The target is an mRNA interferase from Bdellovibrionales.

Target sequence: MTDPHVNSPNFNVGEIWKVKLYPVRGSEQDGIRPCLIVSPNSMNHPLRTVIVVPLTSSPKAWPTRVNVLVKEAQSQACIEHIRSVSKERFIERLGTASEIEMAMTRKHLCAVFSP

Starting minibinder: SLEKKYLQAFESVQKKFPSKFKILSVELVEKDDDIGYSIFRFVVENKDGKIAEYDARFSALGIFLMLRPGSERSLSDKDLIAVMDRLDDYVKNN

Here is the predicted structure of the unmutated complex.
């Protein structure tokens, strides 16, 4: 029986992955960051890219931040930094967000785009 | 006041779920008018008598709930989602 990640890696909604990102501004550098997959599997599976929300360890309680645990460490999904990322940049699966973490993330994402 | 409305939202949660858990207390613990949020800490006892502390952040983007660090969970994810939805619905409609 083969490991699905070895033969046909799936990028499923709710998964948290190490992802190689390029900096958007001069104060950030190229780096490996945990990212939460927020796009549906109907997009994730056939397309070359997935939509993610990067995680940060910032302690501020900004309204655009949703707490997510990564291997028992507290991180924050920065919903204002939502972006599309090529599957080639995905390095390692770190875990999966809980049901409530995903519900809160989706709710805040919808609020940003709903006047 | 806005804080009074938020306290009333917690009262409405207890009324909607009278047998699932008991809200023992609610307290404003942090407010930032420049960023635009308030954080309330609420203490919950579940049906088994287990007590936990949760924080609810209110802002223009809605309600965020989290278990206070160091507290053991007393509510399931489904119950927490229901609490979040009720708080949000109350604030939005009142």
């Amino acid at each position: 029986m083969t490991d699905p990640h070895v033969n046909s890696p799936n990028f499923n909604v709710g998964e948290i992955w190490k992802v190689k990102l390029y900096p958007v501004r001069g104060s950030e550098q190229d780096g490996i960051r945990p990212c939460l997959i927020v796009s549906p599997n109907s997009m994730n599976h056939p397309l070359r890219t997935v939509i993610v929300v990067p995680l940060t360890s910032s302690p501020k309680a900004w309204p655009t931040r949703v707490n997510v645990l990564v291997k028992e460490a507290q991180s924050q999904a920065c919903i204002e930094h939502i972006r599309s990322v090529s599957k080639e940049r995905f390095i390692e699966r770190l875990g999966t967000a809980s049901e409530i973490e995903m519900a809160m993330t989706r709710k805040h994402l919808c609020a940003v785009f709903s006047p | 006041s806005l804080e009074k409305k938020y306290l009333q939202a917690f009262e409405s949660v207890q009324k909607k779920f009278p047998s699932k858990f008991k809200i023992l207390s609610v307290e404003l613990v942090e407010k930032d008018d420049d960023i635009g949020y308030s954080i309330f800490r609420f203490v919950v006892e579940n049906k088994d008598g287990k007590i936990a502390e949760y924080d609810a952040r209110f802002s223009a983007l809605g309600i965020f709930l989290m278990l206070r660090p160091g507290s053991e969970r007393s509510l399931s994810d489904k119950d927490l989602i229901a609490v979040m939805d009720r708080l949000d619905d109350y604030v939005k409609n009142n």

All the structures and binding effects here are computed, and only experiments could confirm them.

We begin by changing the binder's Arg57, in its third strand, to Lys and Met84, in its second helix, to Leu. The starting design has no reliable placement on the target, so we cannot say what either touches. Predicted affinity falls. The variant cannot be placed with confidence either, leaving no contacts to explain why.

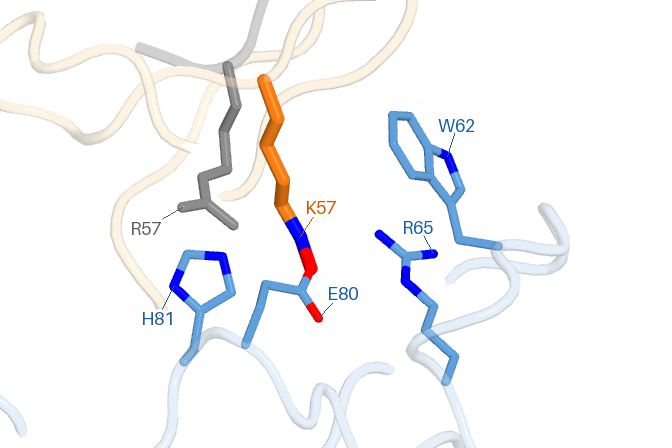
Arg57 to Lys near target Trp62, Arg65, Glu80 and His81, with the old binder laid onto the new pose (old side chain gray, new orange, target blue). Throughout, dashed lines are the polar contacts of just the one model drawn; some don't hold up in repeat predictions, and the text doesn't count them.

Round two takes Arg57 to Thr, along with Asp77 to His and Ile81 to Val in the second helix. Their original partners are unknown. Predicted affinity falls here too. Two charged side chains are gone, but with the pose unresolved we cannot tell whether that matters.

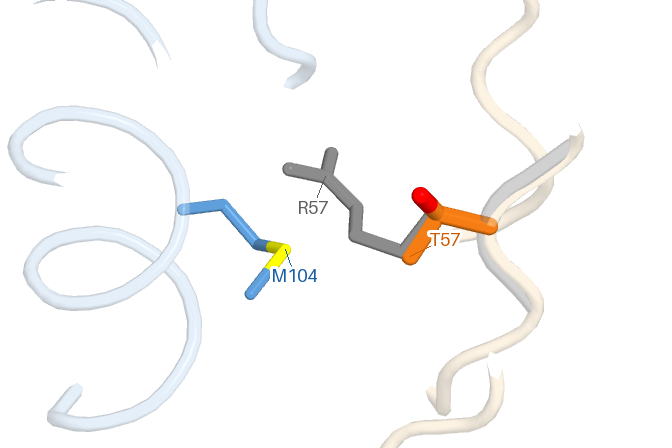
Arg57 to Thr near target Met104, with the old binder laid onto the new pose.

Next come Ile39 to Met in the second strand and Leu65 to Tyr in the fourth, neither with known contacts. The result is a fall in predicted affinity, and no dependable interface to account for it.

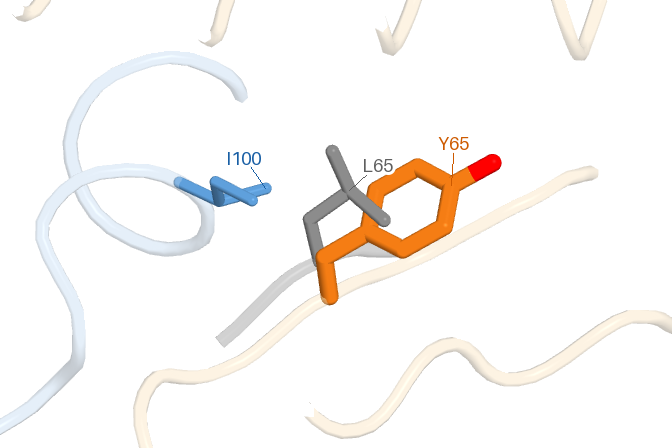
Leu65 to Tyr near target Ile100, with the old binder laid onto the new pose.

Round four changes Ile35, in a loop, to Phe and Tyr37, in the second strand, to Phe. We have no contacts for either. Predicted affinity falls. One site gains a ring and the other loses a hydroxyl, but the binder's position stays uncertain.

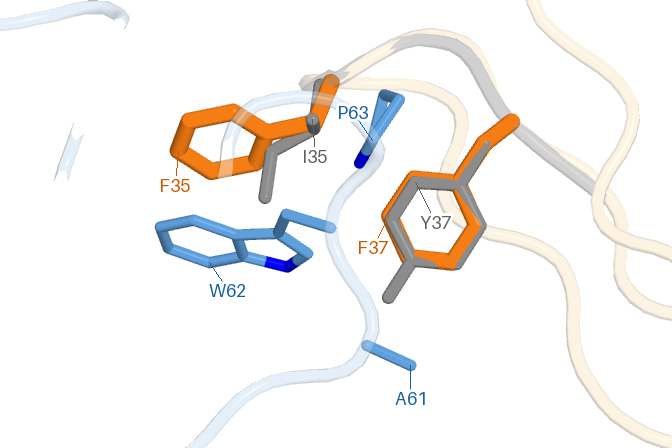
Ile35 to Phe and Tyr37 to Phe near target Ala61, Trp62 and Pro63, with the old binder laid onto the new pose.

Now we try Leu65 to Ala with Lys78 to Leu in the second helix, again without known partners. Predicted affinity falls, and no convincing pose emerges to suggest a cause.

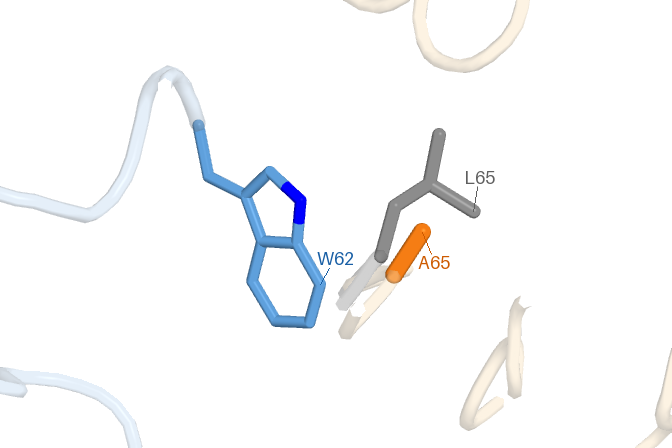
Leu65 to Ala near target Trp62, with the old binder laid onto the new pose.

Round six pairs Ile63 to Thr, in the fourth strand, with Lys78 to His. What the originals touch is undetermined. Once more predicted affinity falls, with the binding mode still unsettled.

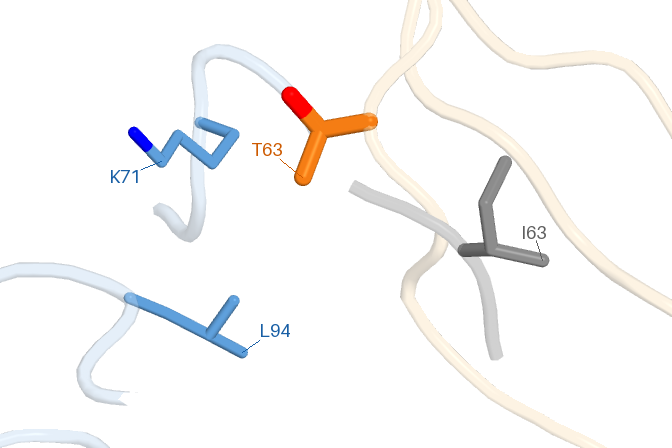
Ile63 to Thr near target Lys71 and Leu94, with the old binder laid onto the new pose.

In round seven, Gln8 to Glu in the first helix and Met66 to Glu in the fourth strand add negative charge at sites with no established contacts. Predicted affinity falls. Without a trustworthy pose, we cannot pin that on either substitution.

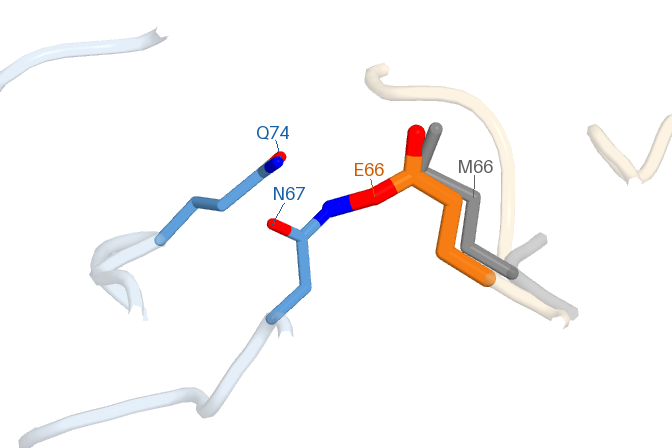
Met66 to Glu near target Asn67 and Gln74.

Round eight replaces charged residues of unknown role with hydrophobic ones: Arg57 to Met and Asp77 to Val. Predicted affinity falls. Like the earlier comparisons, this one is between uncertain poses and deserves caution, and the starting sequence remains the best design so far.

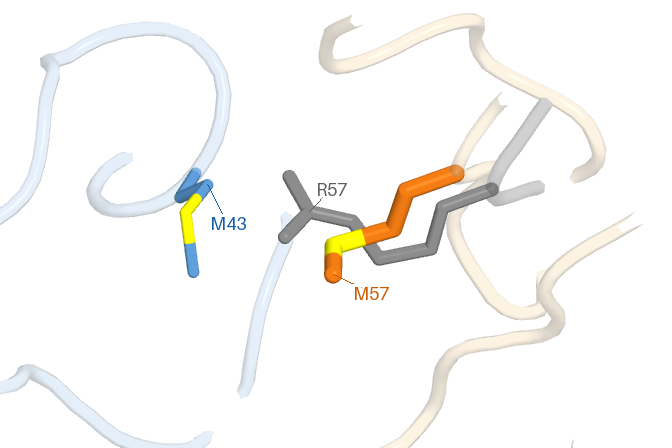
Arg57 to Met near target Met43, with the old binder laid onto the new pose.

Round nine combines Gln8 to Glu with Ile35 to Tyr, neither original having a known partner. Predicted affinity rises sharply, and we carry both substitutions forward. The binder now has a defined pose, in which Tyr35 rests against the target's Trp62 while Glu8 makes no lasting contact. Packing between aromatic rings plausibly helps anchor the loop. Still, Phe35 did not deliver this in round four, where Tyr37 also changed, and neither of the present substitutions is tested alone.

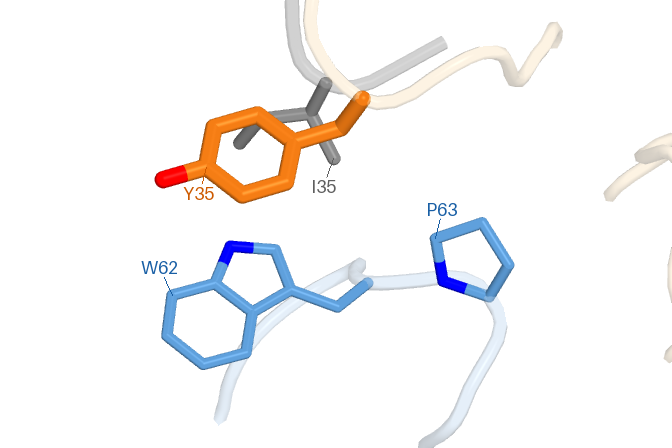
Ile35 to Tyr near target Trp62 and Pro63.

Round ten brings Arg57 to Val, Ser59 to Asp and Leu65 to Gly. In the best design so far, Arg57 hydrogen-bonds to the target's backbone at Ala61, Trp62, Pro63 and Arg65, and also to its His108. Both Arg57 and the loop residue Ser59 lie against target Pro63, while Leu65 meets target Met104. Predicted affinity falls steeply, and the pose dissolves. The Val side chain cannot make those hydrogen bonds, Asp puts charge beside a nonpolar ring, and Gly gives up packing and may loosen the strand. Any of these could contribute.

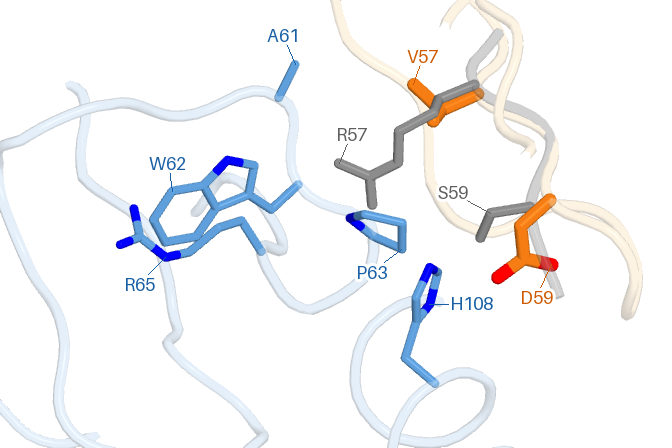
Arg57 to Val and Ser59 to Asp, laid onto the earlier pose, near target Ala61, Trp62, Pro63, Arg65 and His108.

Then we have Arg57 to His, Leu61 to Thr and Phe64 to Tyr. Arg57 holds the network just described. Leu61, in a loop, nestles among the target's Pro63, Thr64, His108, Ala111 and Val112, and Phe64, in the fourth strand, covers its Val66, Asn67, Met104 and His108. There is a large fall in predicted affinity, with no reliable pose. His lacks the reach of Arg, Thr offers less hydrophobic surface than Leu, and the Tyr hydroxyl may not fit, though we cannot separate these effects.

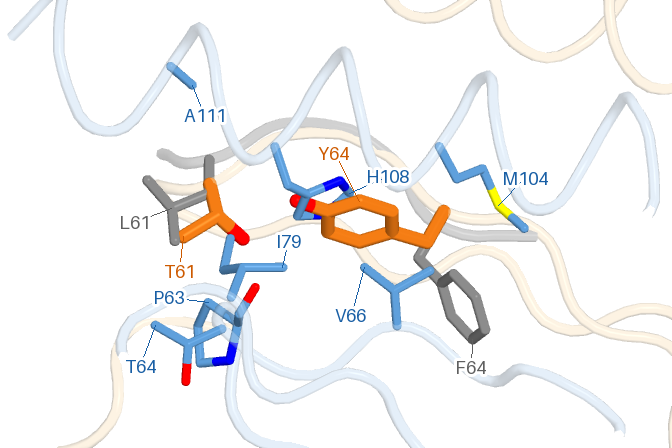
Leu61 to Thr and Phe64 to Tyr, laid onto the earlier pose, near target Pro63, Thr64, Val66, Ile79, Met104, His108 and Ala111.

Round twelve changes Arg57 to Gln and Asn94 to Gln. Arg57 grips the target's backbone around Pro63, whereas Asn94, at the binder's tail, has no steady partner. Predicted affinity falls a long way, and the binder loses its placement. Position 57 is the likelier cause. Gln can donate hydrogen bonds, but the longer, positively charged Arg is well suited to reaching several backbone carbonyls at once. That reading fits the poor showing of every variant that replaces it.

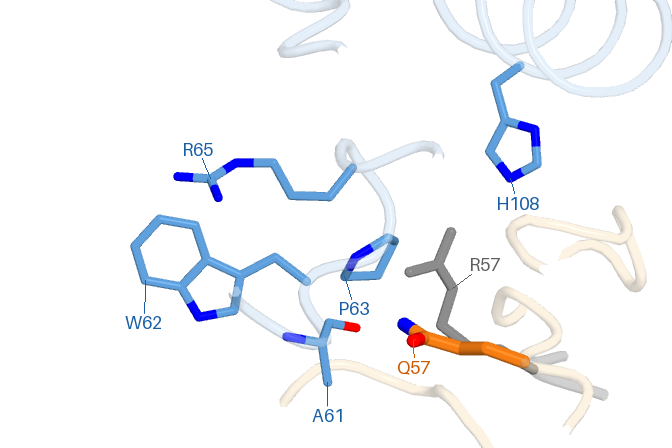
Arg57 to Gln, laid onto the earlier pose, near target Ala61, Trp62, Pro63, Arg65 and His108.

Round thirteen makes Tyr35 to Phe and Phe64 to Leu. Tyr35 leans on the target's Trp62, and Phe64 on the patch around its Val66 and Met104. Predicted affinity falls heavily, leaving no credible pose. Leu may fill that patch less well. The hydroxyl at 35 might also matter, although Tyr35 shows no hydrogen bond to the target that would explain it.

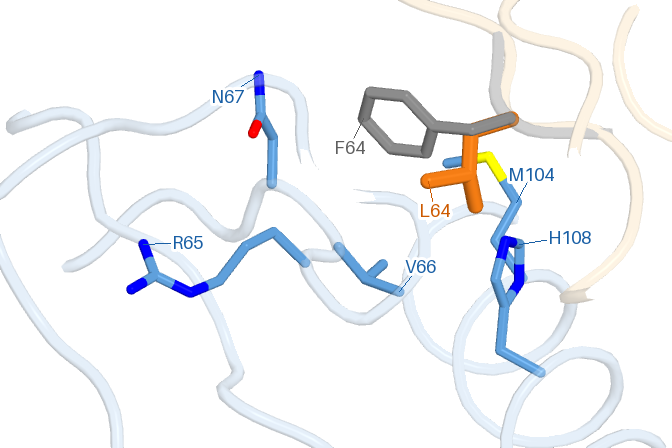
Phe64 to Leu, laid onto the earlier pose, near target Arg65, Val66, Asn67, Met104 and His108.

Next are Tyr35 to Val, at the contact with target Trp62, and Ile63 to Ser, which only grazes the target's Met104, Lys107 and His108. Again predicted affinity falls sharply and the pose becomes uncertain. Val may be too short to reach Trp62, while Ser could weaken the binder's own strand.

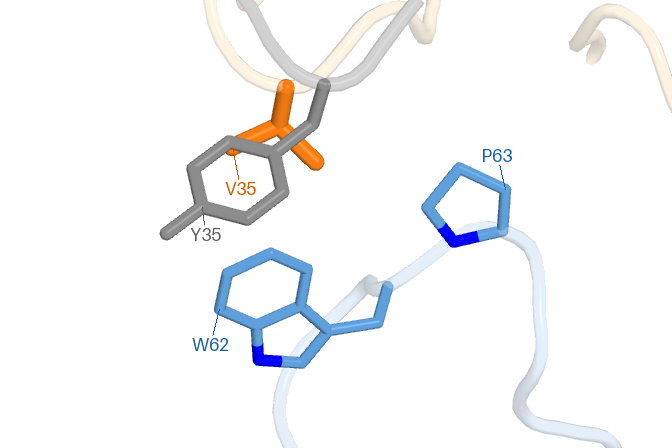
Tyr35 to Val near target Trp62 and Pro63.

Round fifteen introduces Leu2 to Glu in the first helix, Ser19 to Asp in a loop, and Phe64 to Gln. The first two sites have no persistent target contact, and Phe64 sits against the target's Val66, Asn67, Met104 and His108. Predicted affinity rises substantially, making this the best design so far, with all three substitutions kept.

Gln64 gives up the contact with His108, keeps the other packing, and hydrogen-bonds to the target's backbone at Arg65 and Asn67. Elsewhere, the binder's Met66 now meets target Asn67, and its Asp77 gains packing against target Glu99 and a hydrogen bond to the backbone of Ile100. An amide can pair with the exposed edge of a target strand in a way that Phe, Tyr and Leu cannot, so Gln64 is the likely driver. Glu2 and Asp19 stay clear of the interface, but we cannot exclude a contribution from them.

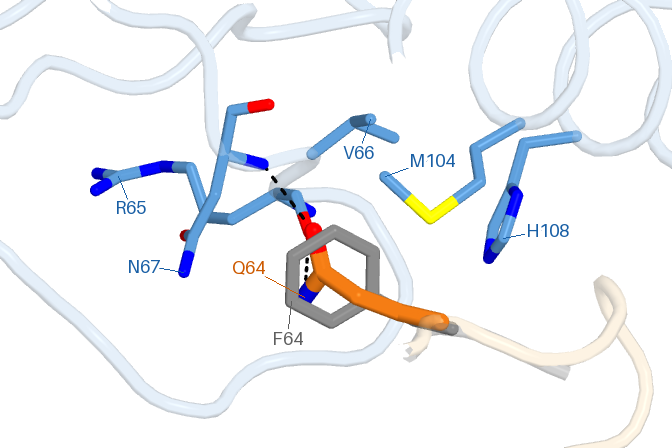
Phe64 to Gln near target Arg65, Val66, Asn67, Met104 and His108.

Round sixteen tries Asp33 to Lys, Gly62 to Ala and Gln64 to Asn. Of the two loop residues, Asp33 has no regular partner and Gly62 just brushes target His108. Gln64 holds its new backbone hydrogen bonds. Predicted affinity falls markedly, and confidence in the pose goes with it. Asn carries the same amide on a shorter arm and may not reach the strand. Ala could also strain the loop, and the charge reversal at 33 may play a part.

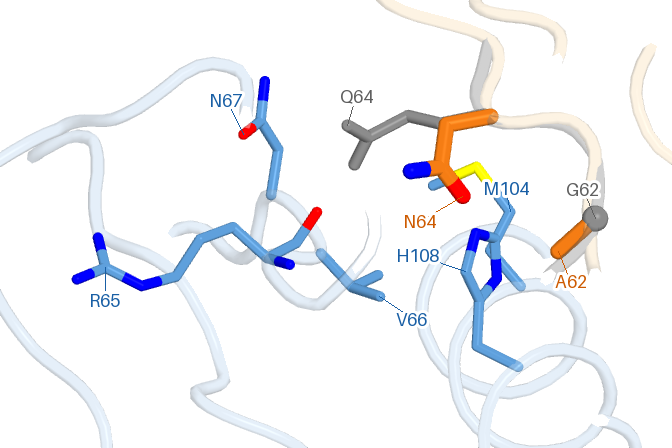
Gln64 to Asn and Gly62 to Ala, laid onto the earlier pose, near target Arg65, Val66, Asn67, Met104 and His108.

Round seventeen alters the second helix with Ile81 to Trp and Asp88 to Glu. Ile81 fits against the target's Glu99, Ile100 and Ala103, and Asp88 forms a salt bridge with its Lys107. Predicted affinity falls by a wide margin. Glu88 keeps the salt bridge, and Trp81 touches target Ile100, Ala103 and Lys107. However, the binder's Asp77 loses its hydrogen bonds to target Ser98 and the Glu99 backbone, and Leu61 loses contact with target His108. The bulky Trp may be nudging the helices out of alignment, though the longer Glu could contribute.

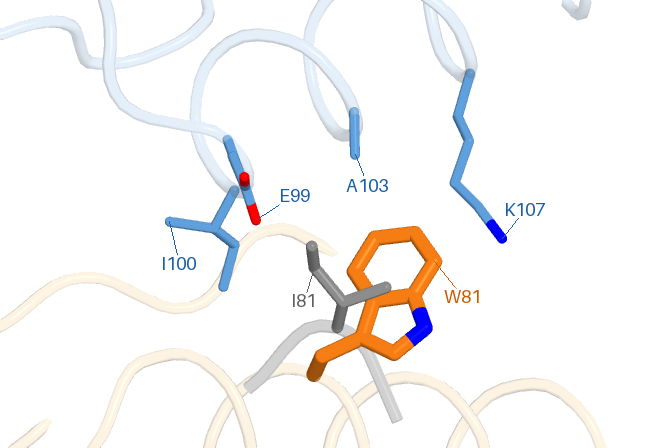
Ile81 to Trp near target Glu99, Ile100, Ala103 and Lys107.

The best design overall is therefore the one from round fifteen, carrying Leu2 to Glu, Gln8 to Glu, Ser19 to Asp, Ile35 to Tyr and Phe64 to Gln. Its interface is confidently modelled, and its predicted affinity is far above that of the start.

Final minibinder: SEEKKYLEAFESVQKKFPDKFKILSVELVEKDDDYGYSIFRFVVENKDGKIAEYDARFSALGIQLMLRPGSERSLSDKDLIAVMDRLDDYVKNN

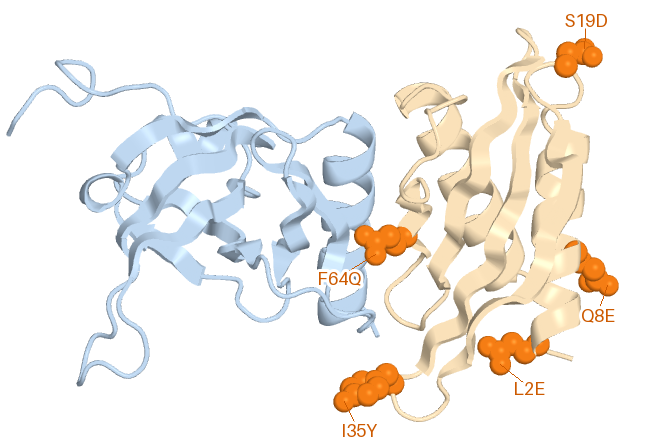
The whole final complex, with the target pale blue, the binder pale orange and side chains that differ from the start as orange spheres.

So what does this target want? At its loop from Ala61 to Thr64, the predictions favor a binder with Arg57 bonding to the backbone, Tyr35 against Trp62, and Tyr37 and a small Ser59 against Pro63. A hydrophobic Leu61 bridges that loop and the target helix around Ala111. Along the target strand from Arg65 to Asn67, they favor the amide and reach of Gln64, with Met66 packing alongside.

Against the target helix from Glu99 to Lys107, the favored design presents hydrophobic Leu80, Ile81 and Met84. Acidic residues flank them, with Asp77 capping the start of that helix and Asp85 and Asp88 pairing with Lys107. Some of these roles rest on modelled contacts alone, and every substitution was tried in company. With that caution, the predictions argue against replacing Arg57 or Tyr35, shortening Gln64, making Leu61 smaller and polar, or putting a bulky ring at position 81.